# Review of a nanobody against a PadR-family regulator

The target is a transcription regulator PadR N-terminal domain-containing protein, and the sequence here may be just one domain of it.

Target sequence: MRGLLSFSILWLLLKKDMYGQELADELGRMRGTKPTPGTLYPALGELESSGQVEWIRKGRKKVYRLTEEGRRGALEACRYFCSAYGDIFREFTEAPKDEIEAQT

The binder is a nanobody (VHH) of 121 residues, starting from: QVQLVESGGGLVQAGGSLRLSCAASGFTVKPVVIWWYRQAPGKEREWVAAINVDGGDTWYADSVKGRFTISRDNAKNTVYLQMNSLKPEDTAVYYCNVKAIDDDDDEYDYWGQGTQVTVSA

Modelled complex:
């Protein structure tokens, strides 16, 4: 399942409505590698079909946004992510830098 | 002029198979994803399967996973949908769609005319 990409899209749209290329740019900044259109648009399609994402047309661009269900789902997903992975994040960020330097 | 022509629809009994084709031509902006959608009478159009142009990755709606396979033949500019283990709820008009993106990030959606699939009990 492409859950991390879909989660990242929901999180970004929770913050701001975006067109597809804006989403791709923000995903690239966030993750280090910008998703291609061939990866991004199927993920958006899945979120649309599940009723979590919608869009409005502005000229030839689509501005993507969360539906009411999508907003609730995004908040729930964020809470789950923090609960499931919060310890990993805290422990990794609290790891002493001295361990890495001692090995050099 | 963009043309998308679906074919391969028809009447089939439950449990049967059909193979749909979508022949594509005439693009002036770059295709990035090819989709199969379907629309049953009185229902919203829903996507069924997708394949990206680069890389050949595939996606499926939960309702068809394990039964349908999307593929393409680059030499013929044709995308296929192999539909196995068909059920009456698969009855719909099936459309192919091509999403294309230009250098200005404008999104273009091109649609075929559709092909009817009818699955009898």
């Amino acid at each position: 399942m492409r859950g991390l990409l879909s989660f990242s899209i929901l999180w970004l749209l929770l913050k701001k409505d975006m067109y597809g290329q804006e989403l791709a740019d923000e995903l690239g900044r966030m993750r280090g590698t910008k998703p291609t259109p061939g990866t991004l648009y199927p993920a958006l399609g899945e979120l649309e079909s599940s009723g979590q994402v919608e869009w409005i047309r502005k000229g030839r661009k689509k501005v993507y946004r969360l539906t009411e269900e999508g907003r609730r789902g995004a908040l729930e997903a964020c809470r789950y992510f923090c609960s499931a992975y919060g310890d990993i994040f805290r422990e990794f960020t609290e790891a002493p830098k001295d361990e890495i330097e001692a090995q050099t | 002029q963009v043309q998308l022509v679906e074919s391969g629809g028809g009447l089939v009994q439950a449990g049967g198979s059909l193979r749909l084709s979508c022949a594509a031509s005439g693009f002036t902006v770059k295709p990035v994803v090819i989709w199969w959608y379907r629309q049953a009478p009185g229902k919203e159009r829903e996507w069924v399967a997708a394949i990206n142009v680069d890389g050949g990755d595939t996606w499926y709606a939960d309702s068809v996973k394990g039964r349908f396979t999307i593929s393409r033949d680059n030499a013929k500019n044709t995308v296929y949908l192999q539909m196995n283990s068909l059920k009456p709820e698969d009855t719909a008009v099936y459309y192919c769609n091509v999403k294309a993106i230009d250098d200005d990030d404008d999104e273009y959606d091109y649609w075929g005319q559709g092909t009817q699939v009818t699955v009898s009990a």

The site on the target has a helical part (R2, G20, Q21, A24 and much of the stretch from P37 to S49) and a basic strand-and-loop part (R57, R60, K61 and K62, with Y64 alongside). Numbering is sequential along each chain and follows no antibody scheme.

Every structure and every change in binding described here is computed, and none is measured. Each mutant is made from, and compared with, the best design so far, called the template.

1. Flag on W59S: a large predicted affinity loss. In the template, W59 of CDR2 rests against target R2 and P42. With serine there, the binder cannot be placed on the target with confidence. A small polar side chain probably cannot replace the broad surface that an indole offers to proline and arginine.

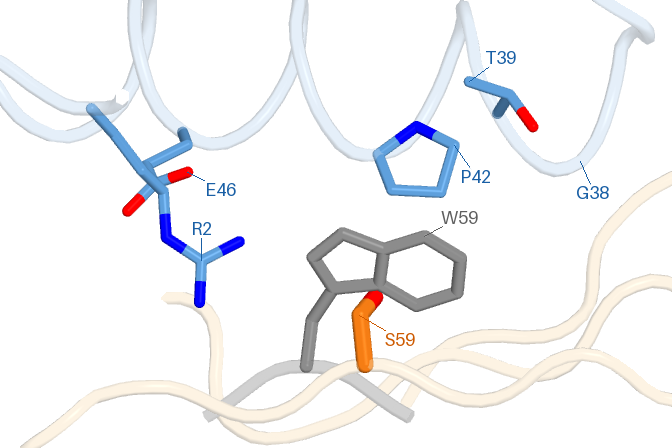
W59S near target R2, P42 and E46, with the old side chain gray, the new one orange and target residues blue. Each close-up shows one of several predicted models, with close polar atoms joined by dashes; the discussion ignores those that don't recur across predictions.

2. Predicted affinity following N52D turns out much lower. N52 in CDR2 touches target G38 and hydrogen-bonds to its backbone; aspartate keeps the touch without the bond. Binder W59 gains target T39, while binder W35 loses target G45. The likely cause is that an amide can donate a hydrogen bond and a carboxylate cannot.

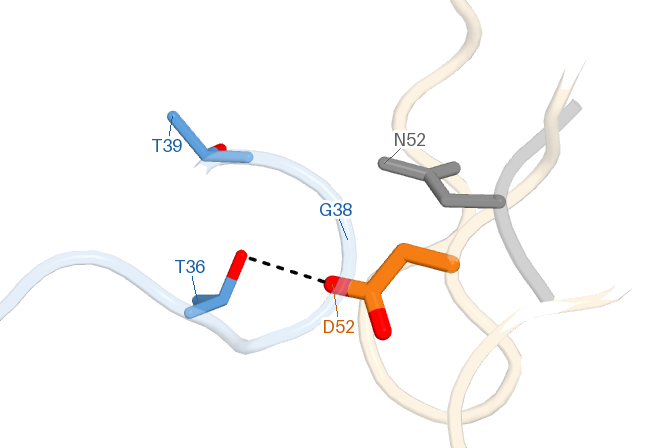
N52D beside target T36, G38 and T39.

3. When W59E and D105E are introduced into the template, modelled binding declines sharply. Beforehand, W59 meets target R2 and P42, and D105 in CDR3 meets target Q21. The mutant has no reliable pose from which to read contacts. Removing the indole is a plausible cause, given mutant 1, but the two edits cannot be separated.

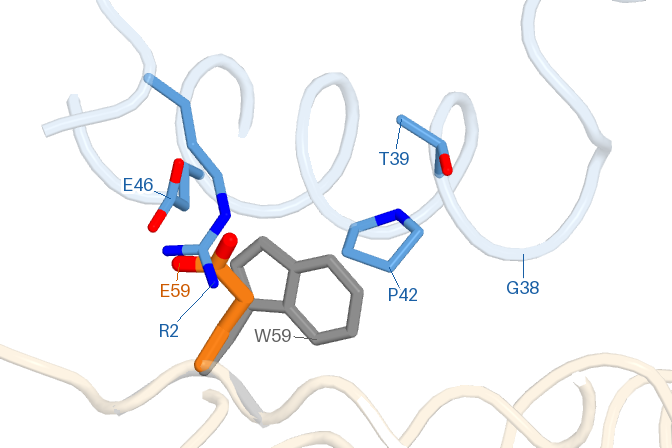
W59E laid onto the template's pose, near target R2, P42 and E46.

4. Flag on D105Y: a predicted affinity gain. Where aspartate reaches only target Q21, tyrosine lies against G20, Q21, A24 and Y41. Binder I101 also picks up target P37, and binder E107 forms a salt bridge with target K62. The ring appears to cover helical surface that the short acid leaves bare. This mutant becomes the template.

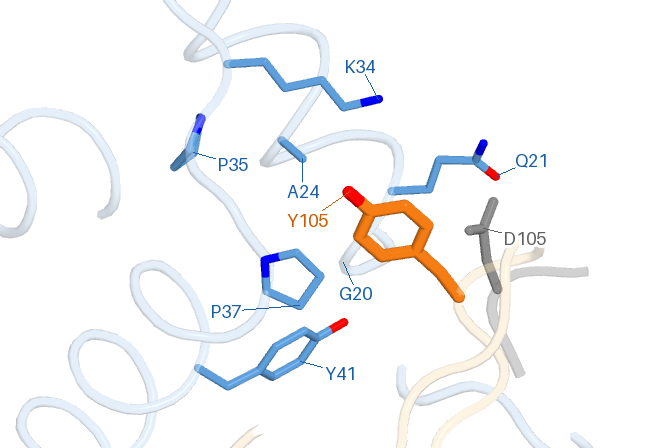
D105Y among target G20, Q21, A24, P37 and Y41.

5. Computed affinity following T58E is about unchanged. This CDR2 residue hydrogen-bonds to target R2 through its own backbone both before and after, which may be why the side chain matters little. Binder E107 loses its salt bridge to target K62 at no evident net cost. The template keeps T58.

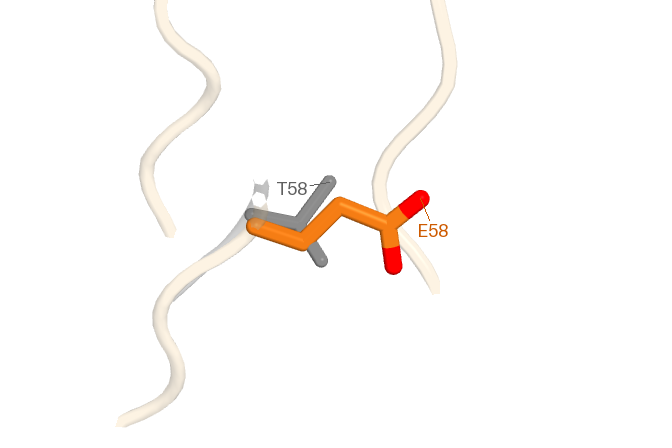
T58E, with no target residue close enough to be drawn.

6. When D104A and Y105K enter the template, predicted binding falls steeply. In CDR3, position 104 loses its backbone hydrogen bond to target K61, and lysine retains only target Q21 from the tyrosine's patch. Binder T58 also loses its bond to target R2, and binder E107 parts from target K62. A flexible cation may be a poor substitute for a ring near this basic surface, though either edit could be responsible.

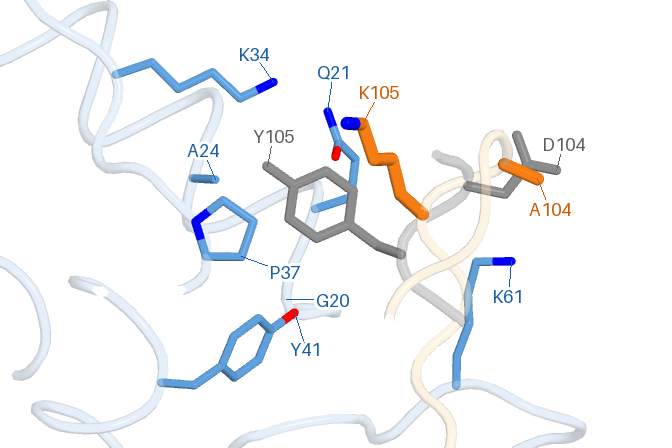
D104A and Y105K near target Q21, A24, Y41 and K61.

7. Flag on W59M: a predicted affinity loss. Tryptophan in this template touches target R2, P42 and E46, whereas methionine reaches only E46. Binder W47 loses target E46, and binder T58 its bond to target R2. Hydrophobic character alone seems insufficient here, suggesting that the indole's size and flat shape matter.

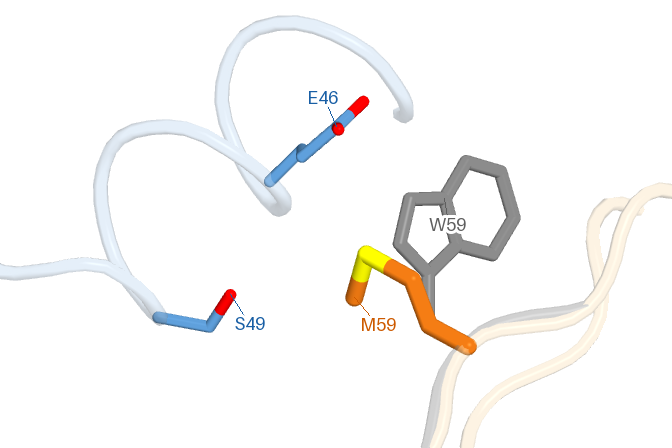
W59M near target E46 and S49, with the old binder laid onto the new pose.

8. Modelled affinity following I101F and D104E turns out far lower. In the template's CDR3, I101 sits against target P37 and Y41, and the D104 backbone bonds to target K61. Both replacements are larger and might crowd the loop, but no dependable pose emerges, so contacts cannot explain the loss or assign it.

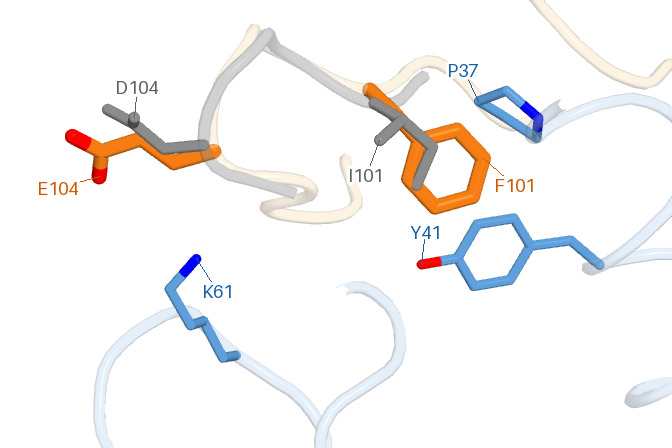
I101F and D104E with target P37, Y41 and K61.

9. When Y105D and D106W are introduced, computed binding declines. Position 105 shrinks back to contact with target Q21 alone. At 106, tryptophan still touches target R60 but gives up the aspartate's salt bridges to R60 and K61. Binder W47 loses target E46 and S49, and binder D104 its bond to target K61. Undoing the gain of mutant 4 could be explanation enough, leaving the effect of D106W unclear.

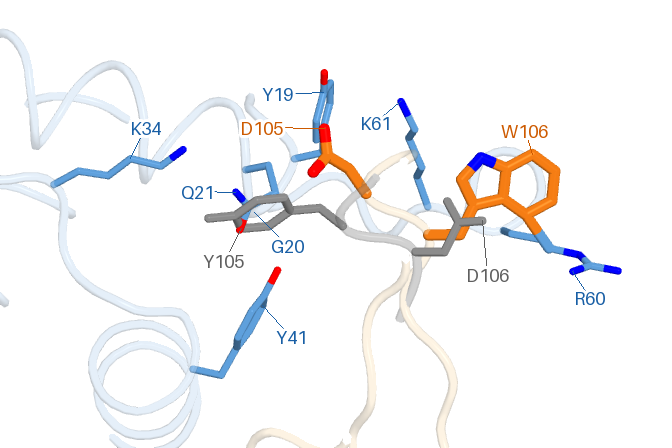
Y105D and D106W near target Q21, Y41, R60 and K61.

10. Flag on E107D: a large loss of predicted affinity. E107 in CDR3 hydrogen-bonds to target Y41 and Y64, forms a salt bridge with K62 and pairs backbone to backbone with R60. Aspartate keeps the salt bridge and the Y64 bond but loses the bonds to Y41 and R60. The backbone bonds from binder T58 and D104 go too. Since charge is conserved, reach is the likely issue: the side chain is one methylene shorter.

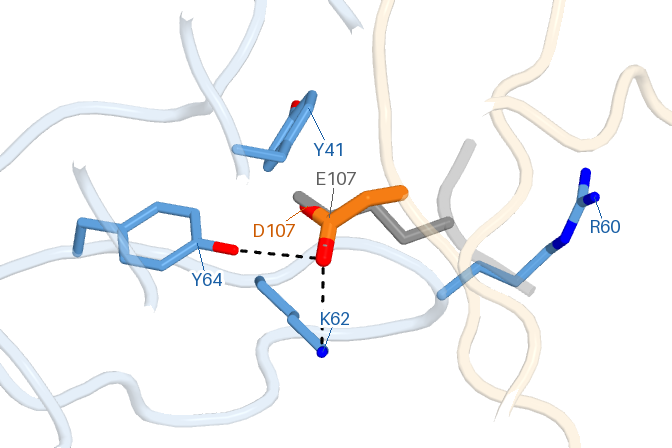
E107D among target Y41, R60, K62 and Y64.

11. Predicted affinity following D104L and Y105F is much lower. Leucine preserves the backbone bond to target K61, while phenylalanine keeps target G20 and Q21 but loses A24 and Y41. Binder I101 also leaves target Y41, and binder E107 loses its salt bridge. The tyrosine hydroxyl may help seat the ring, or D104 may support the loop's shape; this pair cannot say which.

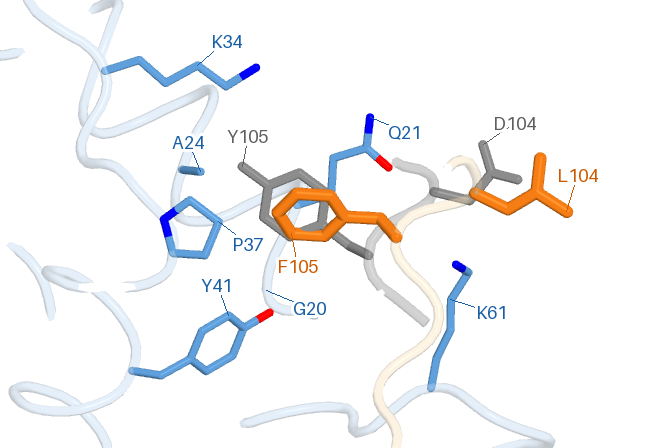
D104L and Y105F near target G20, Q21, A24, Y41 and K61.

12. When Y105D and E107T go into the template, modelled binding drops sharply. They remove the ring lying across target G20, Q21, A24 and Y41, along with the glutamate reaching Y41, K62 and Y64. No trustworthy pose results. The loss agrees with mutants 4 and 10, though each edit's share is unknown.

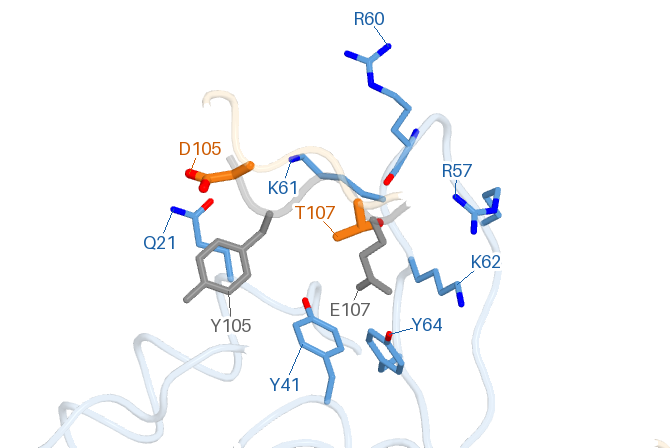
Y105D and E107T laid onto the template's pose, near target Q21, Y41, K62 and Y64.

13. Flag on K99L with D106N: a predicted affinity gain. K99 in CDR3 touches target Y41 but holds a positive charge close to target K62; leucine keeps the contact without the charge. N106 stays against target R60 while giving up the salt bridges to R60 and K61. Binder V33 gains target G38, binder E107 loses its bond to target Y64, and binder D109 its salt bridge to target K62. Relief of repulsion is a plausible reason, but neither edit is tested alone. Both are carried into the new template.

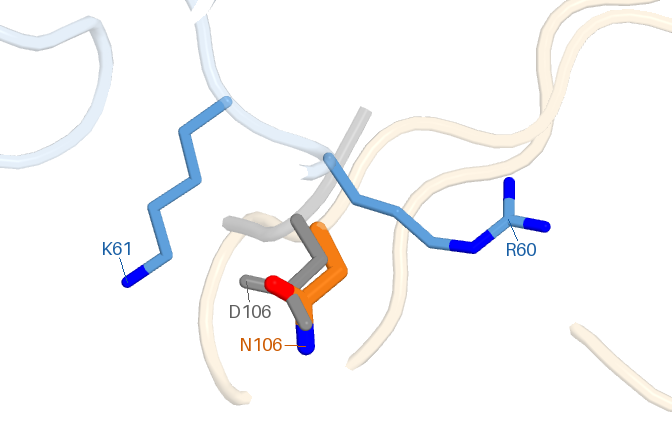
D106N beside target R60 and K61.

14. Computed affinity following Y105W and D109F turns out about the same. Tryptophan covers the tyrosine's patch, now target G20, Q21, A24, P37 and Y41, and adds L40. In CDR3, D109 only grazes target R57, whereas F109 leans on target K62, and binder E107 loses its salt bridge. Another large ring with a polar group seems tolerated at 105, although the edits could offset each other. Neither is kept.

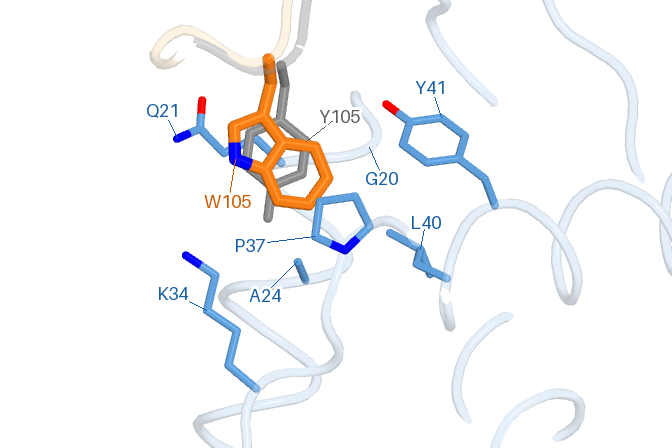
Y105W among target G20, Q21, A24, P37, L40 and Y41.

15. When Y105I and D109S are introduced, predicted binding declines steeply. Isoleucine holds only target Q21 from the tyrosine's patch, and serine turns a marginal contact with target R57 into no lasting contact. Binder E107 comes away from target K62. A short, branched side chain probably cannot span the patch, but D109S may contribute too.

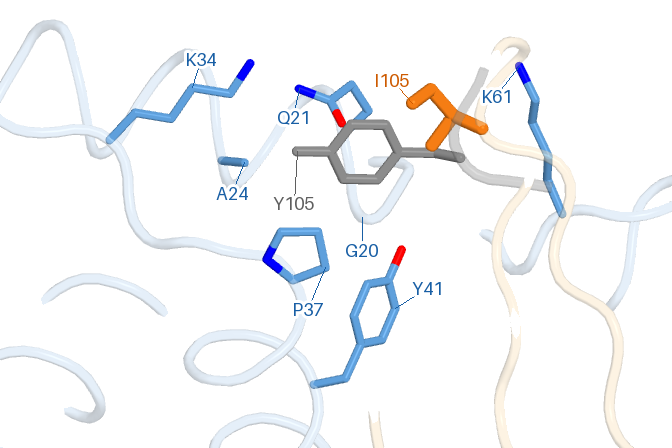
Y105I near target G20, Q21, A24, P37 and Y41.

16. Flag on W59M with Y105M: a modelled affinity loss. M105 keeps target Q21 and Y41 but loses G20, A24 and P37. Unlike in mutant 7, M59 retains the tryptophan's partners, target R2, P42 and E46. The lost contacts are at 105, yet W59M alone is already unfavorable, so both may count.

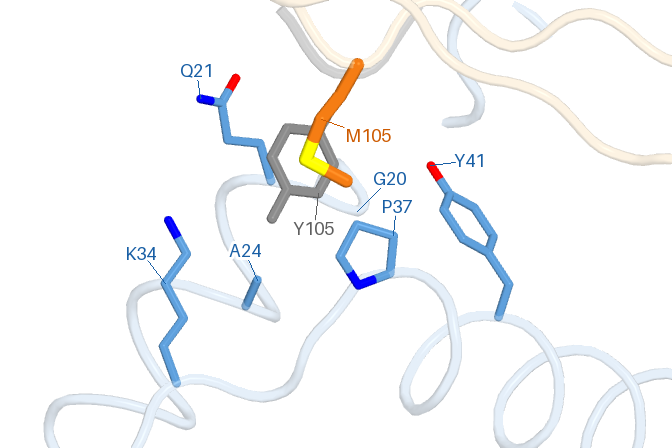
Y105M beside target G20, Q21, A24, P37 and Y41.

17. Predicted affinity following D103Y and Y105V turns out far lower. In the template, D103 of CDR3 merely brushes target Q21, while Y105 covers the helical patch around it. The mutant settles into no convincing pose. Valine is probably too small for that patch, though added bulk at 103 could also disturb the loop.

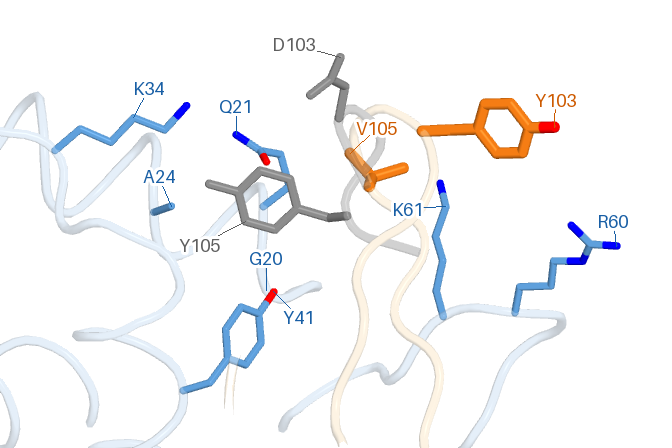
D103Y and Y105V near target Q21, A24, Y41, R60 and K61.

18. When Y105S is introduced into the template, computed binding declines. Serine touches target Q21 and gains a hydrogen bond to it, but gives up G20, A24, P37 and Y41. Binder E107 also loses its salt bridge to target K62. This single edit suggests that a local polar bond does not repay the loss of the ring's coverage.

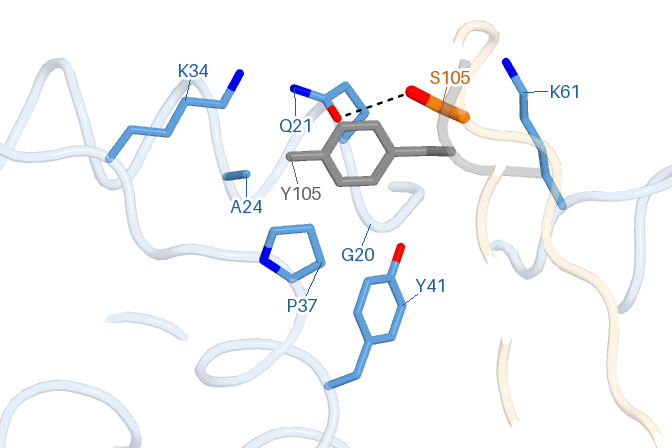
Y105S with target G20, Q21, A24, P37 and Y41.

The best design overall is mutant 13, which carries K99L, D105Y and D106N. It is predicted to bind better than the starting nanobody, with moderate confidence in its modelled interface.

Final sequence: QVQLVESGGGLVQAGGSLRLSCAASGFTVKPVVIWWYRQAPGKEREWVAAINVDGGDTWYADSVKGRFTISRDNAKNTVYLQMNSLKPEDTAVYYCNVLAIDDDYNEYDYWGQGTQVTVSA

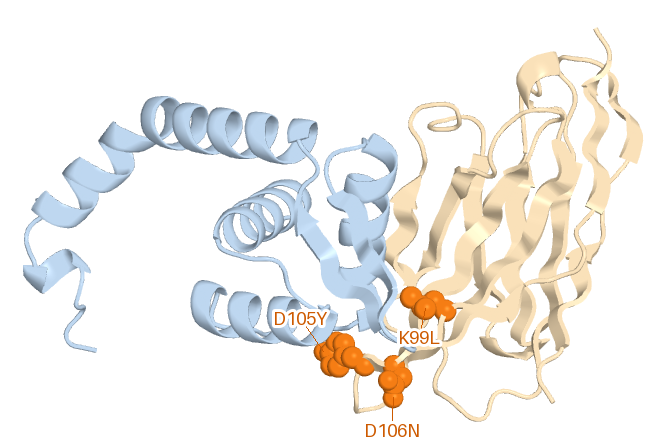
The whole final complex, with the target pale blue, the binder pale orange and the side chains that differ from the start as orange spheres.

Against this target, the predictions favor broad aromatic side chains on the helical surface: binder W59 over target R2, P42 and E46, and binder Y105 over target G20, Q21, A24, P37 and Y41. Tryptophan may also serve at 105, while phenylalanine appears only in an unfavorable pair. They favor an amide at binder 52 for the backbone of target G38, and glutamate's full length at binder 107 for reaching target Y41 while pairing with the R60 backbone.

Target Y41 is central to the modelled interface, surrounded by binder W35, L99, I101, Y105 and E107. Neutral L99 and N106 are favored as a pair, so the basic patch does not seem to need every possible salt bridge. Binder I101 and D104 are best retained, although the evidence comes only from paired edits. Binder V32, V33, W35, W47 and Y108 make contacts but are untested, and position 58 tolerates glutamate. The predictions argue against small, branched or flexible replacements for Y105, serine or methionine at 59, aspartate at 52 and a shorter acid at 107.